Mutations in an antibody Fv modelled against ribosomal protein uL23

The starting design is an antibody Fv set against the bacterial large ribosomal subunit protein uL23, mainly on loops near the two ends of the target chain.

Target sequence: MEHYEIVRGPVVTEKTTLQKELNNQVTLKVDKRANRVQIKDAVEKSFNTKVKQVRTIKVKGKVKQRGKIIGKRKDWKKAIVTLMPGQRIDFFEGV

Starting design: VH: EVQLQQSGAELVRPGALVKLSCKASGFTITNYNIHWVKQRPEQGLEWIGWIRPDNGRTIYDPRFRGKASITADTSSNTAYLQLSSLTSEDAAVYYCATLTFVGGIIRDYWGQGTTLTVSA VL: DIQMTQSPSSLFASLGGKVTITCKASQDVRYFLAWFQHKPGKGPRLLIHYIDNLQPGIPSRFSGSGSGRDYSFSISNLEPEDIATYYCLQAFKPATFGGGTKLEIK

Folding the sequences together gives this model.
Amino acid sequence: MEHYEIVRGPVVTEKTTLQKELNNQVTLKVDKRANRVQIKDAVEKSFNTKVKQVRTIKVKGKVKQRGKIIGKRKDWKKAIVTLMPGQRIDFFEGV
Amino acid sequence: EVQLQQSGAELVRPGALVKLSCKASGFTITNYNIHWVKQRPEQGLEWIGWIRPDNGRTIYDPRFRGKASITADTSSNTAYLQLSSLTSEDAAVYYCATLTFVGGIIRDYWGQGTTLTVSA
Amino acid sequence: DIQMTQSPSSLFASLGGKVTITCKASQDVRYFLAWFQHKPGKGPRLLIHYIDNLQPGIPSRFSGSGSGRDYSFSISNLEPEDIATYYCLQAFKPATFGGGTKLEIK
């Protein structure tokens, strides 16, 4: 699984924004098949940064109002990524 | 207050070289990637490239290789865009920007733009 | 290079109305798709990143959607402050903007 297939964007909500002052953490949407080692590697390669810790949470995908499960968003995984001190992410950095 | 302050308008001759500056206040550029964007009225926005000031690494759009050179001076908290062999196609407004994730959000800071005019 | 074809190049709309702007990529850009607003005399402003993630402080009447090569951006309940030029951007490969859409409100 290529690193650019793992990270799918930030998860930014009113709650995560209010909790953003917690120590160099970013919450990401990731591929549900990725484990913590793969997520760490993907974040470090995609954003040229160093990761201290990854925590993951499985999230059930929401069902679309079409009456069929085939229209459902896939389940996804939330990754809470703690960066090493002084590290950063730029979401438009490219490959 | 966070600000990206760009150098003033430039009037230059074809074939010349110009160096535009982008000075940050309210944050340290070593913690951000600094992007440069070109804007012409009829062609819209074009991404030139970016620099990581902490290690000097740059990435350029292929169309600007050989034309643009992006540098940074961390001691003065300033990024630079150098344009060489100027032609009328280089006449544009140039913006510097950040798009770095800090404090749980993407911090999109933009300079006011620098107008470059190229005339004989 | 990934080319971004943005449509329409300009449009007129009424206050309180809704507009939709589209971008078509020459190839799959995965999740690396953003929308910017640009007003004369100011730098651009990020509105939406990763297809549909709204920047803090941007009103919920702005929205994005799409996948693969086909992306849409919508503004509902149009207000006078929405007069601007709008751009899509892909950042999957060296970043490229769409051609822009000038929005005028009457």

All structures here are computed, and each outcome reflects a predicted interface rather than a measured affinity. Binder residues carry H: (heavy chain) or L: (light chain), target residues have no prefix, and numbering is sequential along each chain.

CDR-H1 and CDR-H2 make polar contacts with Arg88, Asp90 and Glu93. CDR-H3 lies against Pro10, Val26, Ile89 and Phe91, while H:Leu99, L:Leu89 and L:Ala91 gather around Phe92. The light chain also covers Tyr4 and the Arg8–Pro10 loop. Each round is built on, and compared with, the running best.

1. H:p.Arg52Lys changes a CDR-H2 arginine that forms a salt bridge with Glu93, hydrogen-bonds to the Asn48 backbone and lies near the like-charged Arg88. Predicted binding is essentially unchanged, and the starting design stays. Lysine keeps the salt bridge but gives up both the hydrogen bond and the close approach to Arg88, changes that may offset each other.

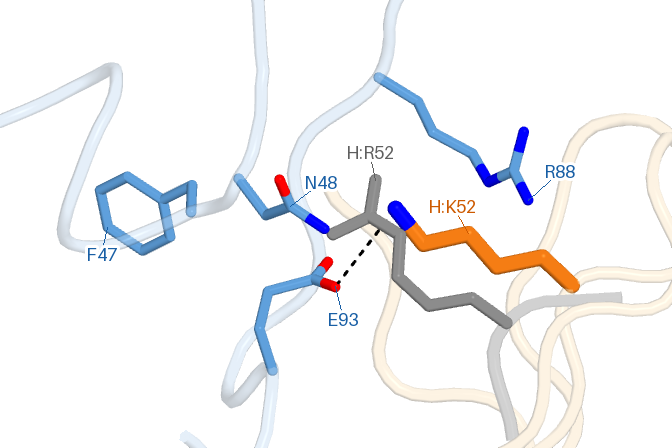
H:p.Arg52Lys near Asn48, Arg88 and Glu93, with the old side chain gray, the new one orange and target residues blue. Here and below, any dashes link polar atoms that lie close in one sampled model; the text follows the consensus of the predictions, so the two can differ.

2. H:p.Trp50His/H:p.Leu99Asn replaces the CDR-H2 tryptophan resting on Glu93 and the CDR-H3 leucine resting on Phe92. The pair is predicted to be neutral and is not kept. Both new residues maintain those contacts, and H:Asn99 adds a backbone hydrogen bond with Phe91. Asparagine is close to leucine in size, which may explain why it fits despite its polarity.

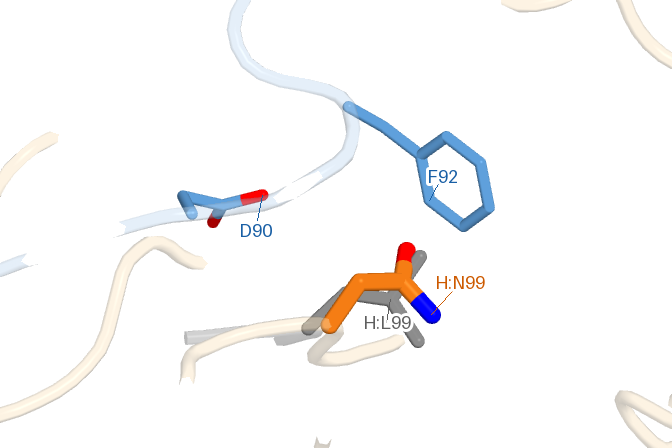
H:p.Leu99Asn beside Asp90 and Phe92.

3. H:p.Leu99Arg alters the same Phe92-contacting leucine on its own. The variant ranks far lower and is discarded. No reliable pose emerges. Since asparagine is accommodated here, the likely difficulty is fitting a long, charged side chain into the space around the Phe92 ring.

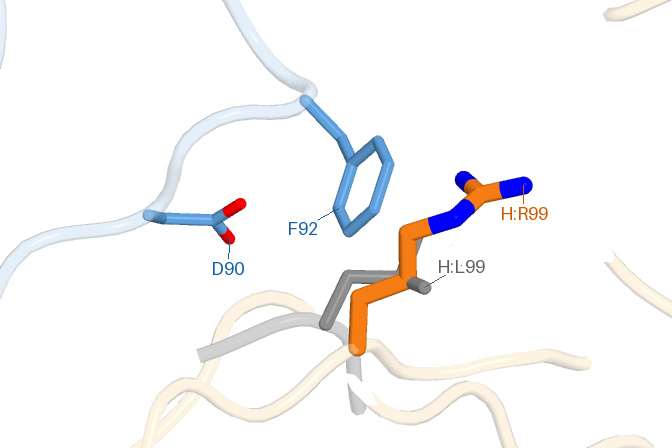
H:p.Leu99Arg with Asp90 and Phe92.

4. H:p.Tyr32Glu/H:p.Arg52Tyr/H:p.Arg107Asp/L:p.Phe92Tyr spans four loops. H:Tyr32 grazes Arg88, H:Arg52 pairs with Glu93, H:Arg107 has no stable target contact, and L:Phe92 lies against Tyr4. Predicted binding is sharply reduced, so the set is dropped. The model cannot place this variant with confidence. Removing the partner of Glu93 while making the binder more acidic may suit the Asp90–Glu93 stretch poorly, but no single mutation can be blamed.

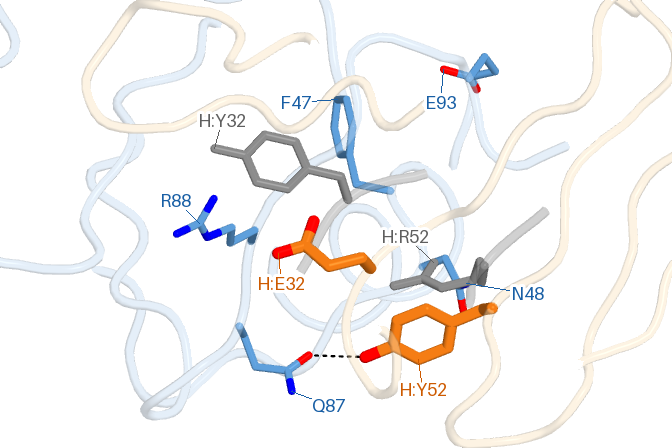
H:p.Arg52Tyr and H:p.Tyr32Glu with Asn48, Arg88 and Glu93.

5. H:p.Trp50Ala/L:p.Phe32Asp/L:p.His49Phe/L:p.Tyr50Leu changes four ring-bearing residues. H:Trp50 contacts Glu93, L:Phe32 brushes Tyr4 and Phe91, framework L:His49 meets Pro10, and L:Tyr50 in CDR-L2 covers Arg8, Gly9, Pro10 and Phe91. This design is predicted to bind more weakly and is set aside. Its pose is uncertain, though the loss of aromatic surface from both chains is a plausible cause.

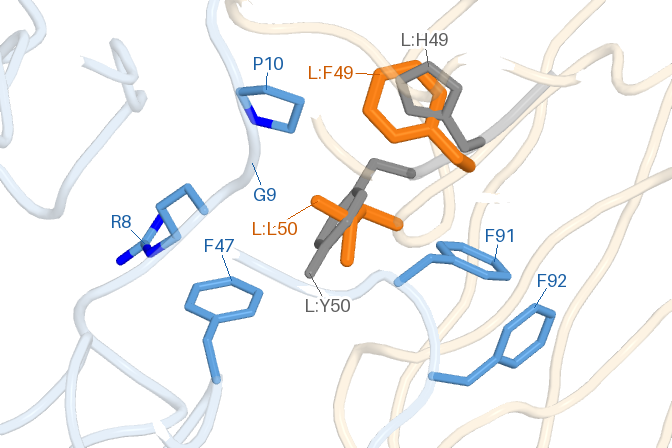
L:p.Tyr50Leu and L:p.His49Phe near Arg8, Gly9, Pro10 and Phe91.

6. In H:p.Phe101Tyr/L:p.Asn53Thr, the CDR-H3 phenylalanine sits against Pro10, Val26 and Ile89 and shares a backbone hydrogen bond with Ile89, while the CDR-L2 asparagine just reaches Pro10. Predicted binding is improved, and the variant becomes the running best. H:Tyr101 retains the old contacts and adds Phe91, and L:Thr53 lightly touches Pro10 and Val12. Elsewhere, H:Ile106 and L:Phe36 gain contact with Phe92, and L:Phe32 with Val95. Fuller packing of this hydrophobic surface probably accounts for the gain, although the two mutations are not separated.

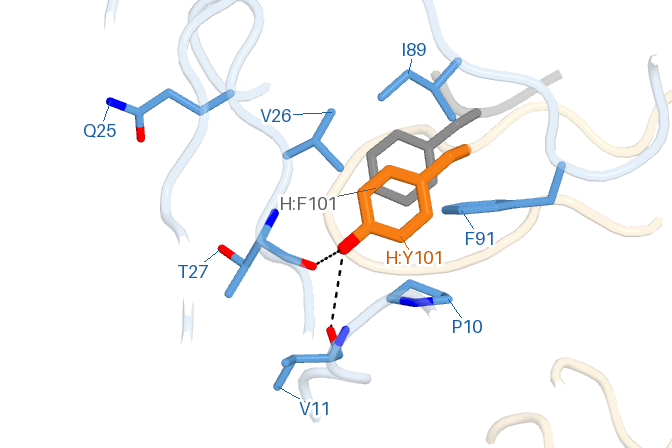
H:p.Phe101Tyr among Pro10, Val26, Ile89 and Phe91.

7. L:p.Lys93Ile replaces a CDR-L3 lysine that makes only glancing contact with Gly94. The mutation is predicted to be strongly deleterious and is not retained. No dependable pose is obtained, and so small a contact does not explain the loss. An effect on loop shape, or on the charge near the target's acidic C-terminal end, is possible.

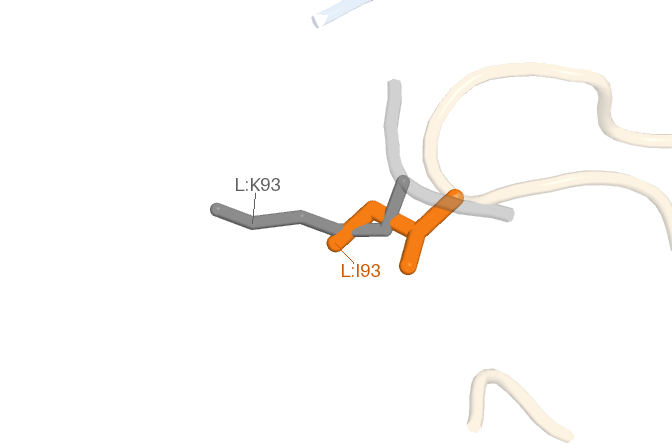
L:p.Lys93Ile, with no target residue close enough to be drawn.

8. H:p.Tyr32Phe/L:p.Phe92Val alters the CDR-H1 tyrosine at the edge of Arg88 and the CDR-L3 phenylalanine, which now contacts Tyr4 and Val95 and forms a backbone hydrogen bond with Val95. It ranks lower, and the round 6 design stands. H:Phe32 still grazes Arg88. L:Val92 keeps its packing against Val95 but loses Tyr4 and the hydrogen bond, suggesting that valine is too short to span the two ends of the target chain.

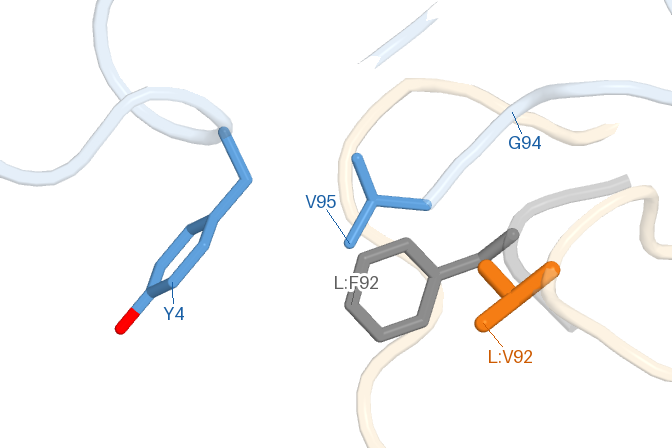
L:p.Phe92Val with Tyr4, Gly94 and Val95.

9. H:p.Pro53Gln/H:p.Gly104Ser/L:p.Tyr50Gly/L:p.Leu89Phe combines peripheral and central sites. H:Pro53 has no regular target contact, H:Gly104 skims Val11 and Thr13, L:Tyr50 covers Arg8–Pro10 and Phe91, and L:Leu89 abuts Phe92. The variant is predicted to bind much more weakly and is dropped. Without a trustworthy pose, the cause remains open: glycine removes a broad contact surface, and the added ring may crowd Phe92.

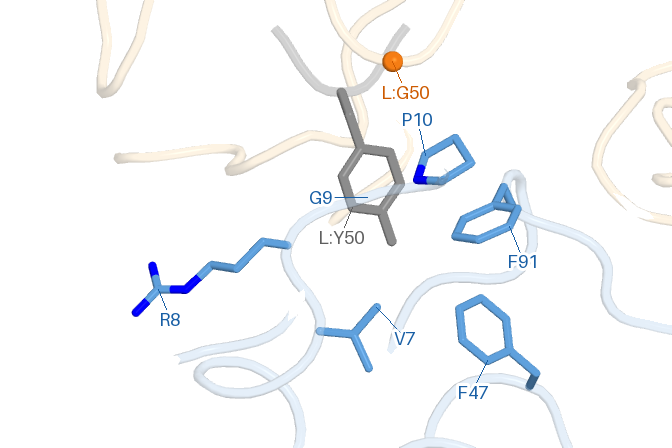
L:p.Tyr50Gly beside Arg8, Gly9, Pro10 and Phe91.

10. L:p.Pro56Arg changes a CDR-L2 proline that makes no consistent contact with the target. It is predicted to be beneficial and joins the running best. The arginine reaches Val12 only marginally, which does little to explain the gain. Altered loop flexibility or longer-range electrostatics may contribute.

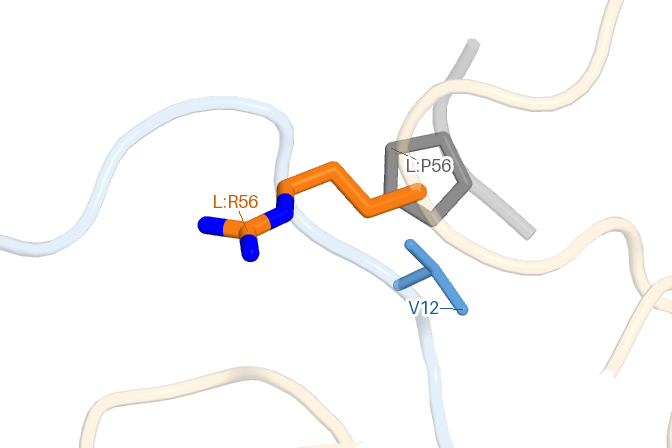
L:p.Pro56Arg near Val12.

11. L:p.Ala34Trp/L:p.Tyr50Gln replaces a CDR-L1 alanine lying against Phe92 and the tyrosine covering Arg8–Pro10 and Phe91. Predicted binding is greatly reduced, leaving the round 10 design in place. The complex is not confidently modelled. Tryptophan may overfill the Phe92 pocket, while glutamine lacks the flat face that tyrosine presents to the loop.

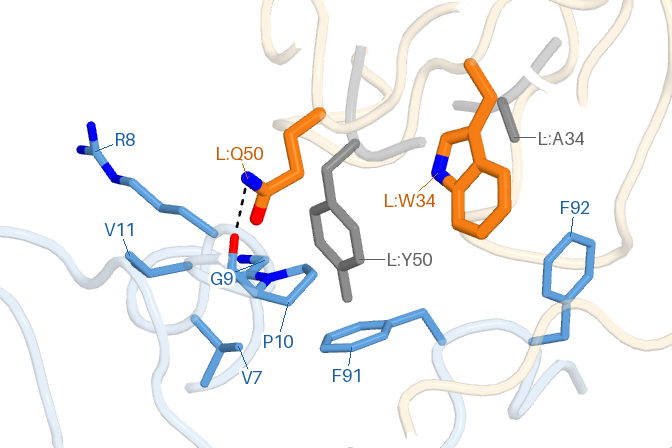
L:p.Tyr50Gln and L:p.Ala34Trp with Arg8, Pro10, Phe91 and Phe92.

12. In H:p.Ile29Leu/H:p.Val102Tyr/L:p.Arg30Lys/L:p.Phe32Ile, neither heavy-chain residue steadily contacts the target, while in CDR-L1, L:Arg30 rests on Tyr4 and L:Phe32 on Val95. The set is predicted to bind more tightly and is carried forward whole. L:Lys30 keeps Tyr4 and adds a salt bridge with Glu5, L:Ile32 only brushes Phe91, and the new heavy-chain residues stay clear of the target. L:Ala91 gains a backbone hydrogen bond with Gly94, while H:Gly103 loses one to Thr16. The new charge pair is a plausible contributor, but its effect is not isolated.

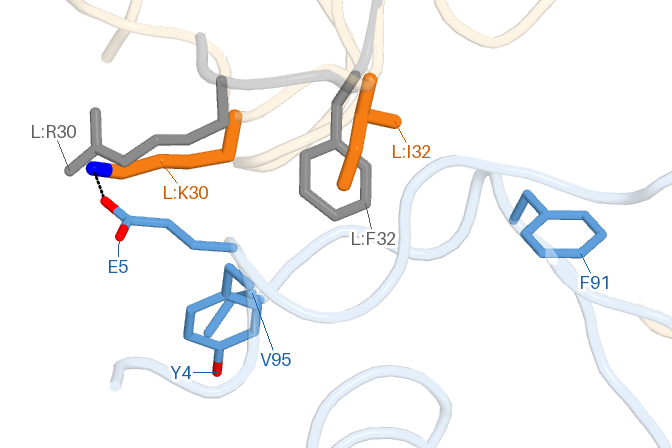
L:p.Arg30Lys and L:p.Phe32Ile with Tyr4, Glu5, Phe91 and Val95.

13. L:p.Tyr50Gln/L:p.Lys93His changes the tyrosine over Arg8–Pro10 and Phe91, and the lysine that skirts Gly94 and Val95. The pair ranks far lower and is not adopted. L:Gln50 contacts Pro10 and hydrogen-bonds to its backbone but loses Arg8, Gly9 and Phe91, and L:His93 grazes only Gly94. The Glu5 salt bridge and the hydrogen bond from L:Tyr31 to Arg8 also disappear. Lost aromatic packing is a likely factor, though round 7 shows that replacing the lysine alone can be costly.

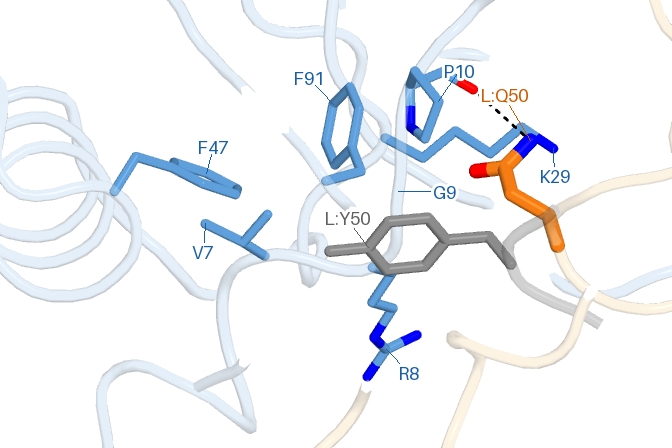
L:p.Tyr50Gln with Arg8, Gly9, Pro10 and Phe91.

14. H:p.Tyr32Asp/L:p.Lys30Arg/L:p.Tyr31Trp/L:p.Ala91Gln involves H:Tyr32 at the edge of Arg88, L:Lys30 on Tyr4 and Glu5, L:Tyr31 hydrogen-bonded to Arg8, and L:Ala91 against Phe92 and the Gly94 backbone. The combination is predicted to be strongly deleterious, and the round 12 design remains. H:Asp32 still only grazes Arg88, and L:Arg30 loses Glu5. L:Trp31 spreads over Val7–Pro10, and L:Gln91 hydrogen-bonds to the Phe92 backbone, but the bonds to Arg8 and Gly94 are gone. The heavy chain gains salt bridges to Asp90 and Glu93 while shedding CDR-H1 contacts. The new interactions apparently fail to compensate for those displaced.

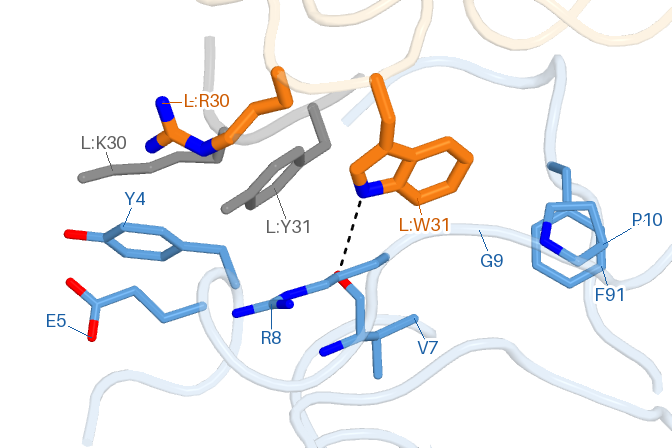
L:p.Tyr31Trp and L:p.Lys30Arg near Tyr4, Glu5, Val7 and Arg8.

15. H:p.Arg52His/H:p.Pro53Ser replaces the arginine that pairs with Glu93 and hydrogen-bonds to the Phe47 and Asn48 backbones, along with the adjacent, non-contacting proline. Predicted binding is reduced, and the pair is not kept. Neither new residue holds a target contact, and the salt bridges from H:Asp54 to Arg88 and from L:Lys30 to Glu5 are lost. Histidine probably lacks the reach and charge that arginine and lysine share, although losing the proline may also reshape CDR-H2.

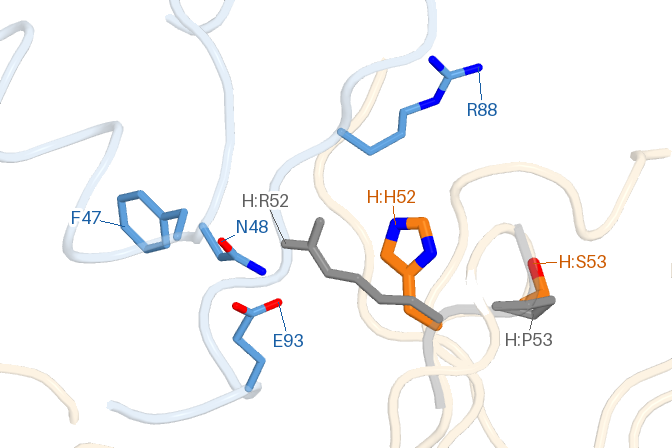
H:p.Arg52His and H:p.Pro53Ser with Phe47, Asn48, Arg88 and Glu93.

The best design overall is that of round 12, carrying H:p.Ile29Leu/H:p.Phe101Tyr/H:p.Val102Tyr/L:p.Arg30Lys/L:p.Phe32Ile/L:p.Asn53Thr/L:p.Pro56Arg. It ranks far higher than the starting design, and its predicted interface is moderately confident.

Final design: VH: EVQLQQSGAELVRPGALVKLSCKASGFTLTNYNIHWVKQRPEQGLEWIGWIRPDNGRTIYDPRFRGKASITADTSSNTAYLQLSSLTSEDAAVYYCATLTYYGGIIRDYWGQGTTLTVSA VL: DIQMTQSPSSLFASLGGKVTITCKASQDVKYILAWFQHKPGKGPRLLIHYIDTLQRGIPSRFSGSGSGRDYSFSISNLEPEDIATYYCLQAFKPATFGGGTKLEIK

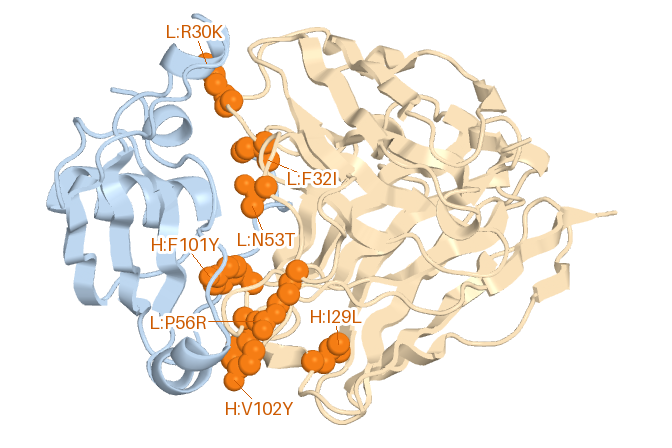
The whole final complex, with the target pale blue, the binder pale orange and side chains that differ from the start as orange spheres.

On this target, the predictions favor a snug, uncharged pocket for Phe92, lined by H:Leu99, H:Ile106, L:Ala34, L:Phe36, L:Leu89 and L:Ala91. They favor aromatic rings at H:Tyr101 against Pro10, Val26, Ile89 and Phe91, at L:Tyr50 over Arg8–Pro10, and at L:Phe92 between Tyr4 and Val95. Around this core, the preferred design offers hydrogen bonds from CDR-H1 to Arg88 and Asp90 and from L:Tyr31 to Arg8. Its charges complement the target's, with H:Asp54 facing Arg88, a long basic residue at H:52 facing Glu93, and L:Lys30 facing Glu5. L:Arg56 and L:Lys93 are also favored despite their slight contacts.

The clearest changes to avoid are arginine at H:99 and isoleucine at L:93, each predicted to be very costly alone. Enlarging the residues around Phe92, removing the ring at L:50 or L:92, and losing the charge at H:52 also accompany weaker predicted binding, though only in combination with other mutations.